# Side-chain replacements in a minibinder against a winged-helix protein

The target is a ribonuclease R winged-helix domain-containing protein from the DPANN group.

Target sequence: MSKIQLPEAELVRRTFIVKEVDLPPHVRMTKRSLLRWFALSSGLISEQESRQTVLDVLDALLYFHLSKKTTPSTKEIQSYIREKTQEEISEKLLRYHLKRLLDLNFLVRDKQSYKFNPAPNADPNDLVASFNYWISQGVHSSTKNIENALGDLTKTYL

Starting binder sequence: NEEELEEEIEAMDQLDLEFDKLYRRFKKGKKVDLKKLKDILKELKKQIKKVKNKDMREAFKSLYKEVLKVYKEAKKKQQ

Modelled complex:
């Protein structure tokens, strides 16, 4: 007998994970610590592992977008990771990590290439604007809906 | 000064990259070059004593702790 799913679960559009993490000055001093902090705080890695494959994928995406200023294919991302780490990432694992970013609307697929989703009327290289538009605003509207729902719920106990 | 800070950041990034390659072998259960791990620890100690920026010193200390943990575990498993 299969488990009965919560009826409202079908209404879920996206899942945001935002962890309240201190950002002391020493974390900002290096790309490695800042990248890990970003990934941790946005729910892309767990606290238990500091060197996860998703960090390699994020590093590649940031390099191609900001340094090389091109939109990479999966093969280009795999090549970058192999050259930098001396290890292969399978296409399956790579697509798994890419899907997580696609589901957040932070990344978009254009044919066979992947790029960060630009915010409307913003510089495509402004990833902070992209994050704000596609993720931060969704988090904000979600918390407002929760607050409104709690308000309505509270009225039912009065 | 700014040139010294940039050199400290580059040194940190290079040591982190070198360690990352060894860590990936360790995580897969493969033998890691203990001498390279020990050399990284020695250079990190030198940087911790040498660096002037307090935040960079803490960053080097953090990496040192991470490398030391792996070095001790790898040494036990491979010897």

All structures and outcomes here are predictions, with no measured affinities behind them.

## D16S and L17N

The predicted effect of D16S with L17N is negative. In helix 1 of the starting binder, Asp16 forms salt bridges with the target's Arg32 and Arg51, while Leu17 grazes target Lys84. The candidate cannot be placed reliably on the target. Serine's lack of charge is a plausible cause, although the two replacements are not separated.

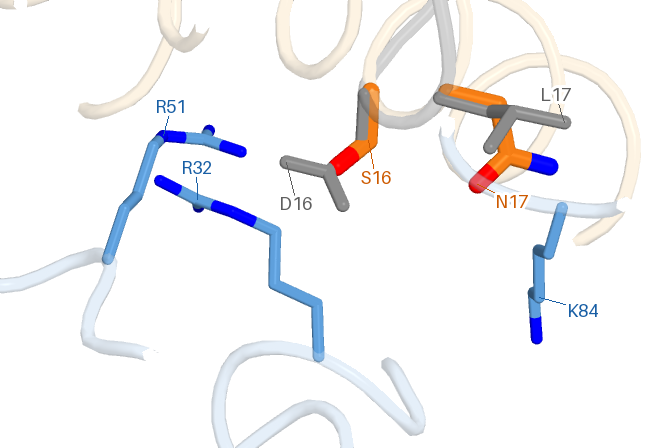
D16S and L17N are laid onto the earlier pose, with old side chains gray, new ones orange, and target Arg32, Arg51 and Lys84 blue. These views use one predicted model apiece and draw its polar contacts as dashes; some don't hold up in repeat predictions, and the text doesn't count them.

## D55A

D55A is computed to be essentially neutral. Asp55, in the binder's helix 3, rests against target Pro25, His26 and Met29. Alanine loses only the histidine contact, suggesting that the carboxylate adds little here. The starting binder stays.

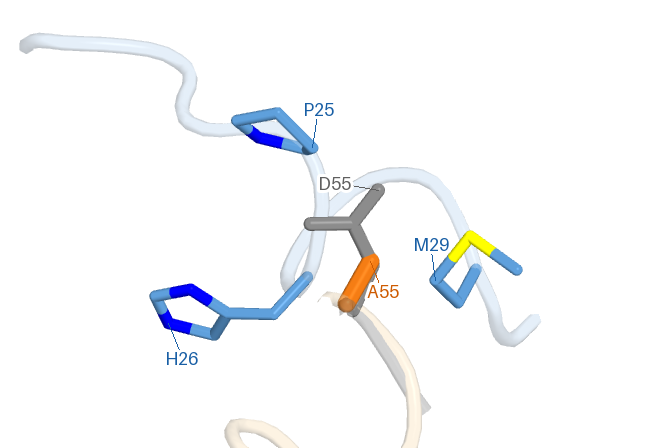
D55A is shown beside target Pro25, His26 and Met29.

## K21G, R24K and D55E

Together, K21G, R24K and D55E are inferior by the score, and the binding mode becomes uncertain. Binder Lys21 previously brushed target Lys84, Thr85 and Gln86, and Arg24 paired with target Asp56. Glycine can weaken a helix, lysine offers fewer hydrogen bonds than arginine, and glutamate lengthens the acid beside target His26. Any of these could matter.

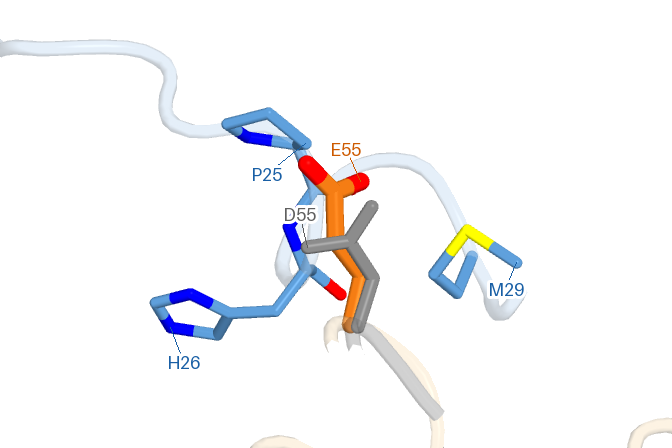
D55E is laid onto the earlier pose near target Pro25, His26 and Met29.

## D20A

D20A is computed to be unfavorable. Binder Asp20 forms a salt bridge with target Arg51 but also lies near the like-charged target Asp56. Alanine removes both interactions, and no dependable pose remains. The attraction apparently outweighs the repulsion.

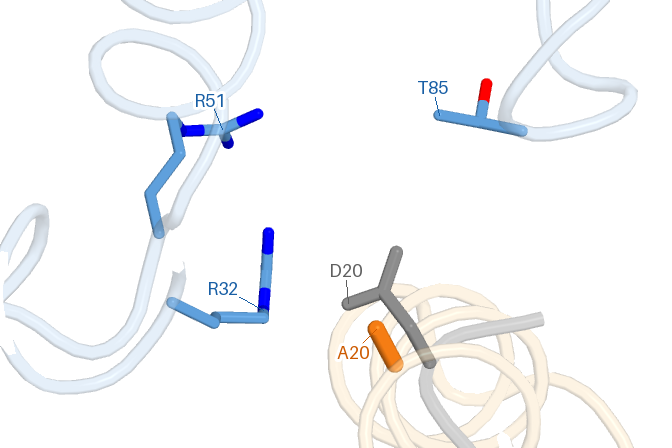
D20A is shown with target Arg32, Arg51 and Thr85.

## R25K and E58I

The predicted effect of R25K with E58I is positive, and this candidate becomes the best design so far. Binder position 25 still only skims target Glu87, while Ile58 lies against target His26, as the glutamate did, now with a nonpolar side chain.

Elsewhere, binder Ile9 and Asp13 reach target Thr30, and Asp13 hydrogen-bonds to the backbone of target Arg32. Binder Leu5 and Tyr23 let go of target Met29 and Glu49, respectively. Helix 1 may be better seated, but neither replacement can be credited alone.

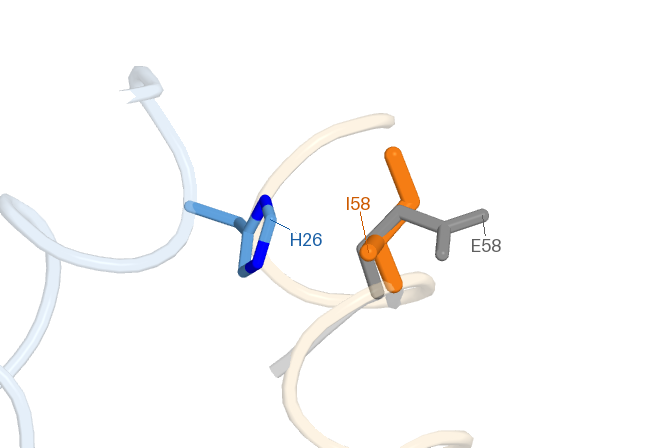
E58I is shown beside target His26.

## F19I

F19I is inferior by the score. Binder Phe19 lies against target Arg51, whereas isoleucine makes no lasting contact. Binder Tyr23 gains target Ser50, but Asp13 and Leu17 lose interactions with target Arg32. A flat aromatic ring probably complements the arginine better than a shorter, branched side chain.

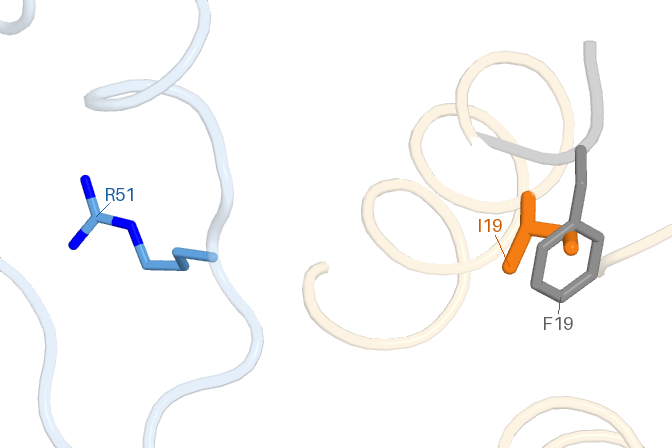
F19I is shown beside target Arg51.

## F19W and R24L

Combining F19W with R24L has a strongly negative predicted effect and leaves the binder's placement unresolved. Tryptophan enlarges the ring that met target Arg51. Leucine cannot keep the salt bridge from binder Arg24 to target Asp56, though it removes a like charge near target Arg32. Crowding, the lost ion pair, or both may be responsible.

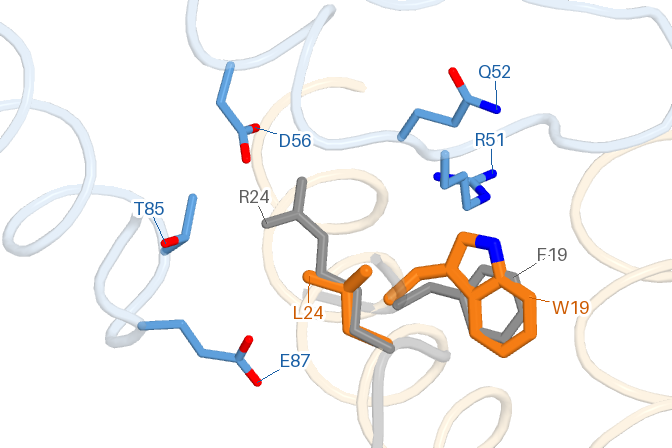
R24L and F19W are laid onto the earlier pose among target Arg51, Gln52, Asp56, Thr85 and Glu87.

## R24E and M56F

R24E with M56F is computed to be highly unfavorable, with no convincing docked arrangement. Glutamate puts a negative charge where the binder paired with target Asp56. Phenylalanine substitutes a rigid ring for the flexible methionine that touched target Met29 and Thr30. Repulsion and poor fit are both reasonable explanations.

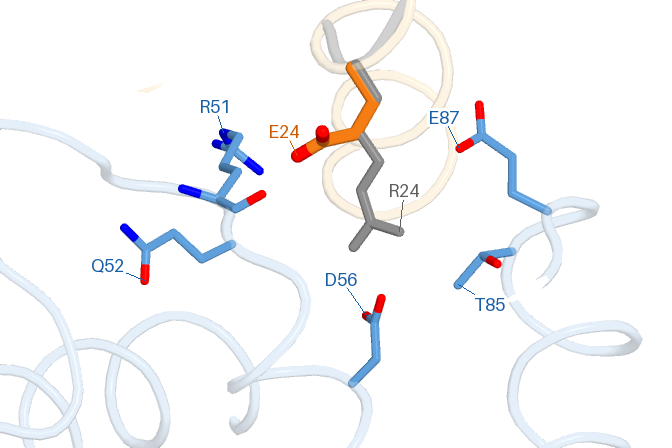
R24E is laid onto the earlier pose among target Arg51, Gln52, Asp56, Thr85 and Glu87.

## Q14E and D55N

The candidate with Q14E and D55N is superior by the score, and both replacements are carried forward. Binder position 14 has no persistent target contact in either form. Asn55 keeps the aspartate's contacts with target Pro25, His26 and Met29, and binder Leu5 returns to that methionine. A neutral amide may suit this partly nonpolar patch, but uncharged alanine brought no gain earlier, and Glu14 could contribute indirectly.

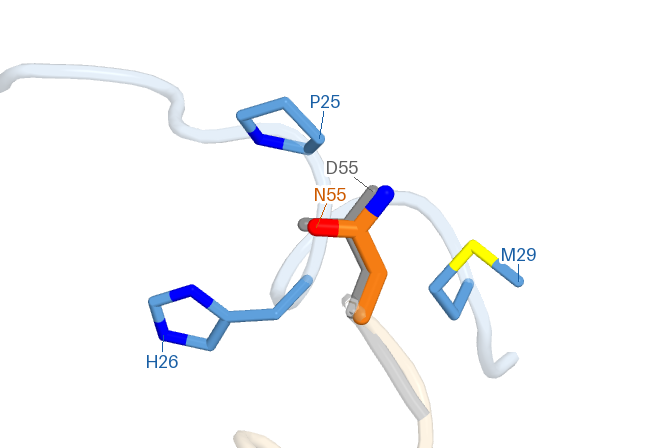
D55N is shown with target Pro25, His26 and Met29.

## D16T and L17M

The predicted effect of D16T with L17M is sharply negative. In the best design so far, binder Asp16 pairs with target Arg32, Arg36 and Arg51, and Leu17 nestles against target Arg32 and Lys84. The candidate has no well-defined pose. Threonine cannot balance this cluster of positive charge, a likely cost, although methionine may share the responsibility.

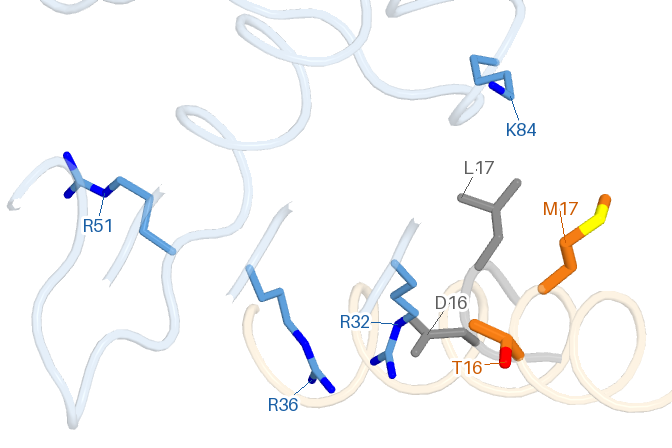
D16T and L17M are shown with target Arg32, Arg36, Arg51 and Lys84.

## L5I, D16E and L17Q

L5I, D16E and L17Q together are markedly inferior by the score. Glu16 keeps the charge but loses the salt bridges, instead hydrogen-bonding to target Thr30 and lying against it and Arg32. Binder Ile5 and Gln17 fail to hold the contacts of the leucines they replace.

The binder shifts: its Tyr23 and Arg24 gain contacts while its Ile9 and Asp13 lose some. Charge alone may be insufficient at position 16, with aspartate's shorter reach also important, but the accompanying replacements leave this uncertain.

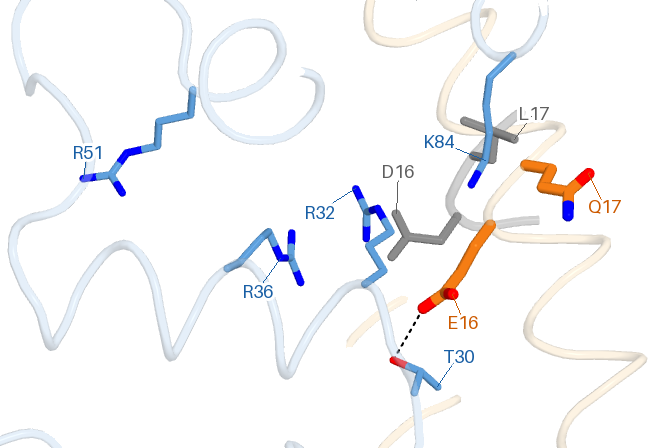
D16E and L17Q are shown with target Thr30, Arg32, Arg36, Arg51 and Lys84.

## E2Q, K42R and M56L

E2Q, K42R and M56L are computed to be favorable as a set, giving a new best design so far. Binder positions 2 and 42 stay clear of the target. Leu56 keeps the contact with target Met29 but gives up Thr30. Binder Asp13 gains target Lys31, while Leu5 loses target Met29. Leucine favors helices and suits a nonpolar partner, but these mixed contact changes do not clearly explain the gain.

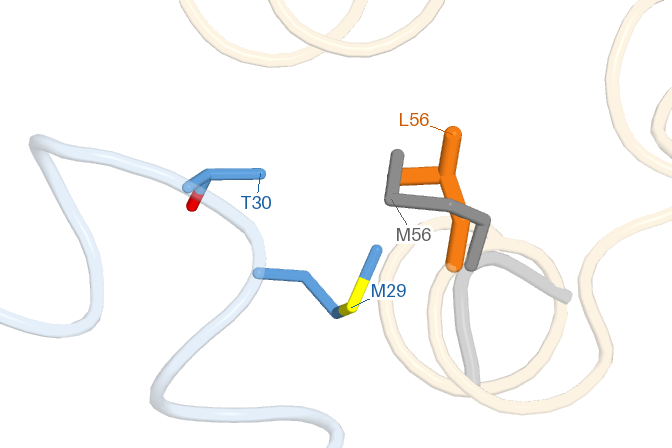
M56L is shown beside target Met29 and Thr30.

## I9Y and I58S

I9Y with I58S has a large negative predicted effect, and the complex can no longer be modelled with confidence. Binder Ile9 touched target Met29 and Thr30, and Ile58 touched target His26. Tyrosine may be too bulky for the first site, and serine too small to cover the second. Their separate effects are unknown.

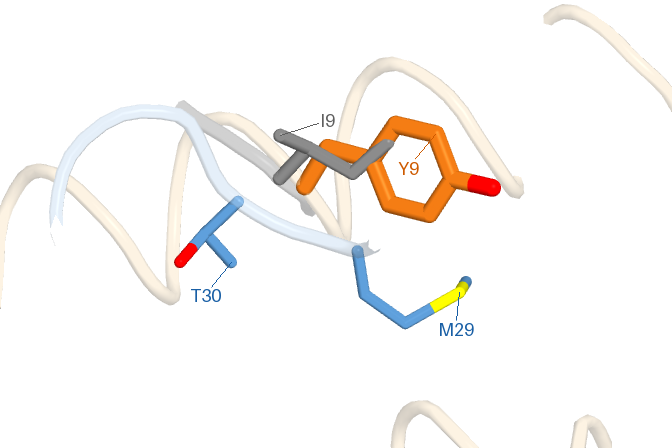
I9Y is shown beside target Met29 and Thr30.

## K21V

K21V is superior by the score and joins the best design so far. Binder Lys21 touched target Thr85 and hydrogen-bonded to Gln86, while valine trades that bond for contact with target Glu87. In addition, binder Arg24 gains a hydrogen bond to the backbone of target Gln52, and Lys25 forms a salt bridge with target Glu87. The compact side chain seems to let its neighbors settle into better positions.

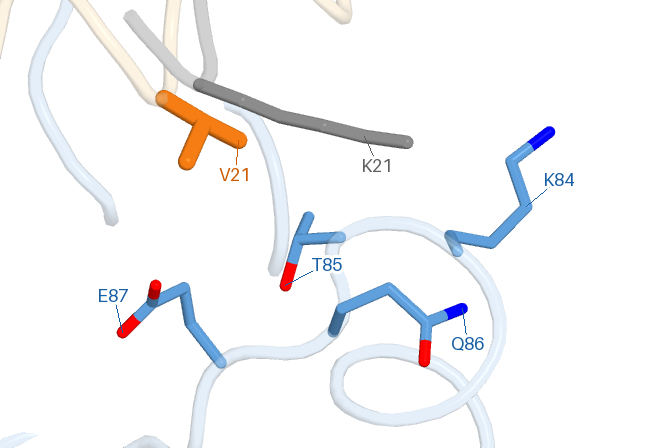
K21V is shown with target Lys84, Thr85, Gln86 and Glu87.

## K50E and S62E

K50E with S62E leaves the score about level and is not retained. Position 50, in the binder's helix 2, has no regular target partner before or after. Glu62, in helix 3, adds only a glancing contact with target His26, apparently too marginal to matter.

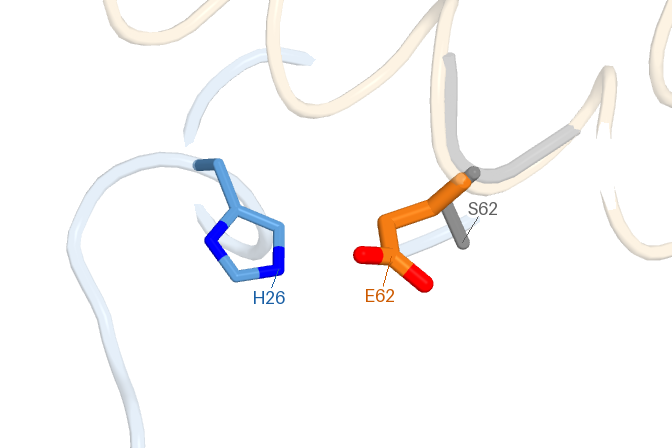
S62E is shown near target His26.

## L17F

L17F is computed to be strongly unfavorable. Phenylalanine keeps the leucine's contacts with target Arg32 and Lys84 and adds Thr85. Binder Ile9 gains target Met29, and Asp20 moves away from target Asp56, while Val21 loses target Glu87. The contacts do not account for so large a penalty, though the ring may disturb the fit of helix 1.

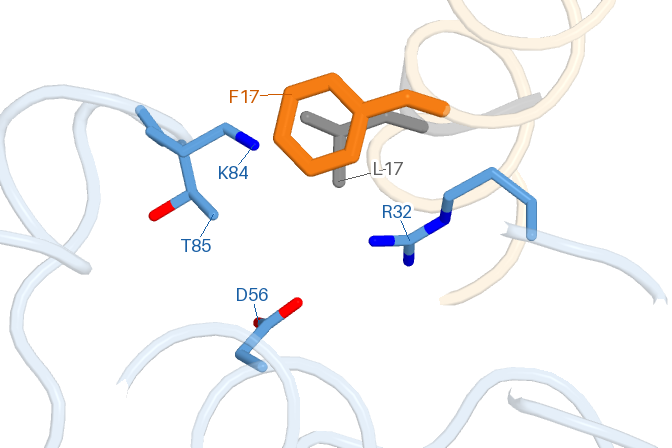
L17F is shown with target Arg32, Asp56, Lys84 and Thr85.

## E7R, R42K and K77R

The predicted effect of E7R, R42K and K77R is negligible, so the best design so far stands. These positions, one in each binder helix, do not engage the target before or after, which may explain why even a charge reversal is tolerated.

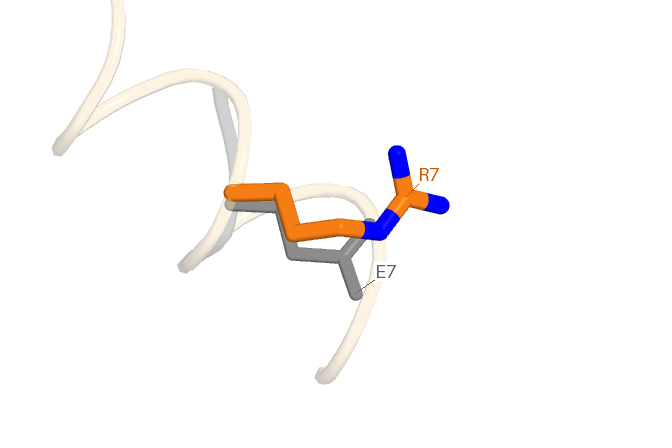
E7R is shown with no target residue close enough to draw.

## K61Q

K61Q is computed to make little difference and is not kept. Neither lysine nor glutamine holds a target contact from this position in the binder's helix 3, so the lost charge appears dispensable.

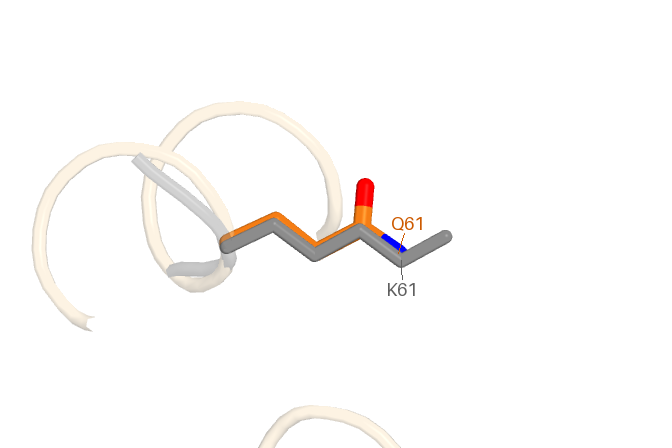
K61Q is shown with no target residue near enough to appear.

## The resulting design

The overall best is the K21V candidate, which also carries E2Q, Q14E, R25K, K42R, D55N, M56L and E58I. It is far superior to the start by the score, and its interface is predicted with confidence.

Final binder sequence: NQEELEEEIEAMDELDLEFDVLYRKFKKGKKVDLKKLKDILRELKKQIKKVKNKNLRIAFKSLYKEVLKVYKEAKKKQQ

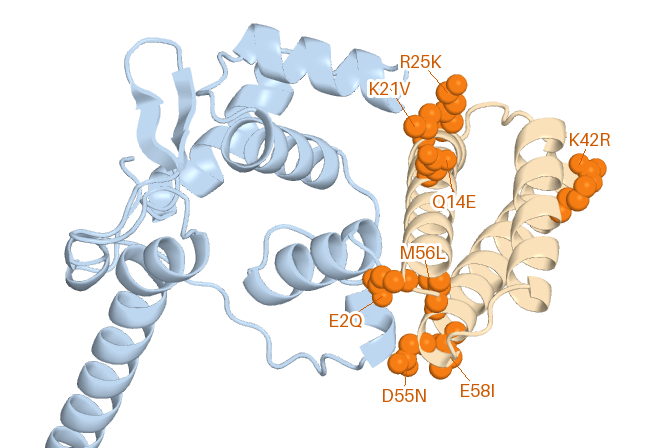
The final complex shows the target in pale blue, the binder in pale orange, and side chains that differ from the start as orange spheres.

## What this target wants from a binder

The predictions favor acidic side chains facing the target's arginines. Binder Asp16 pairs with target Arg36 and Arg51, Asp20 with Arg32 and Arg51, and Glu66 with Arg51, while binder Asp13 hydrogen-bonds to the backbone of target Lys31 and Arg32. Binder Phe19 and Tyr23 add aromatic surfaces against target Arg51. Positive charge belongs opposite the target's acids, with binder Arg24 at Asp56 and Lys25 at Glu87.

Around these charges, the models prefer moderately sized nonpolar groups. Binder Leu17 meets target Arg32 and Lys84, Val21 meets Thr85 and Glu87, and Ile9 and Met12 meet Thr30. From binder helix 3, Leu56, Ile58 and the neutral, polar Asn55 cover target Pro25, His26 and Met29.

Single replacements argue most clearly against removing the acid at binder position 20, swapping the ring at 19 for isoleucine, or enlarging 17 to phenylalanine. Combined replacements suggest, less firmly, keeping Asp16 and Arg24 and avoiding aromatic bulk at 9 and 56 or a small polar residue at 58. Candidates that alter only positions outside the interface leave predicted binding about the same.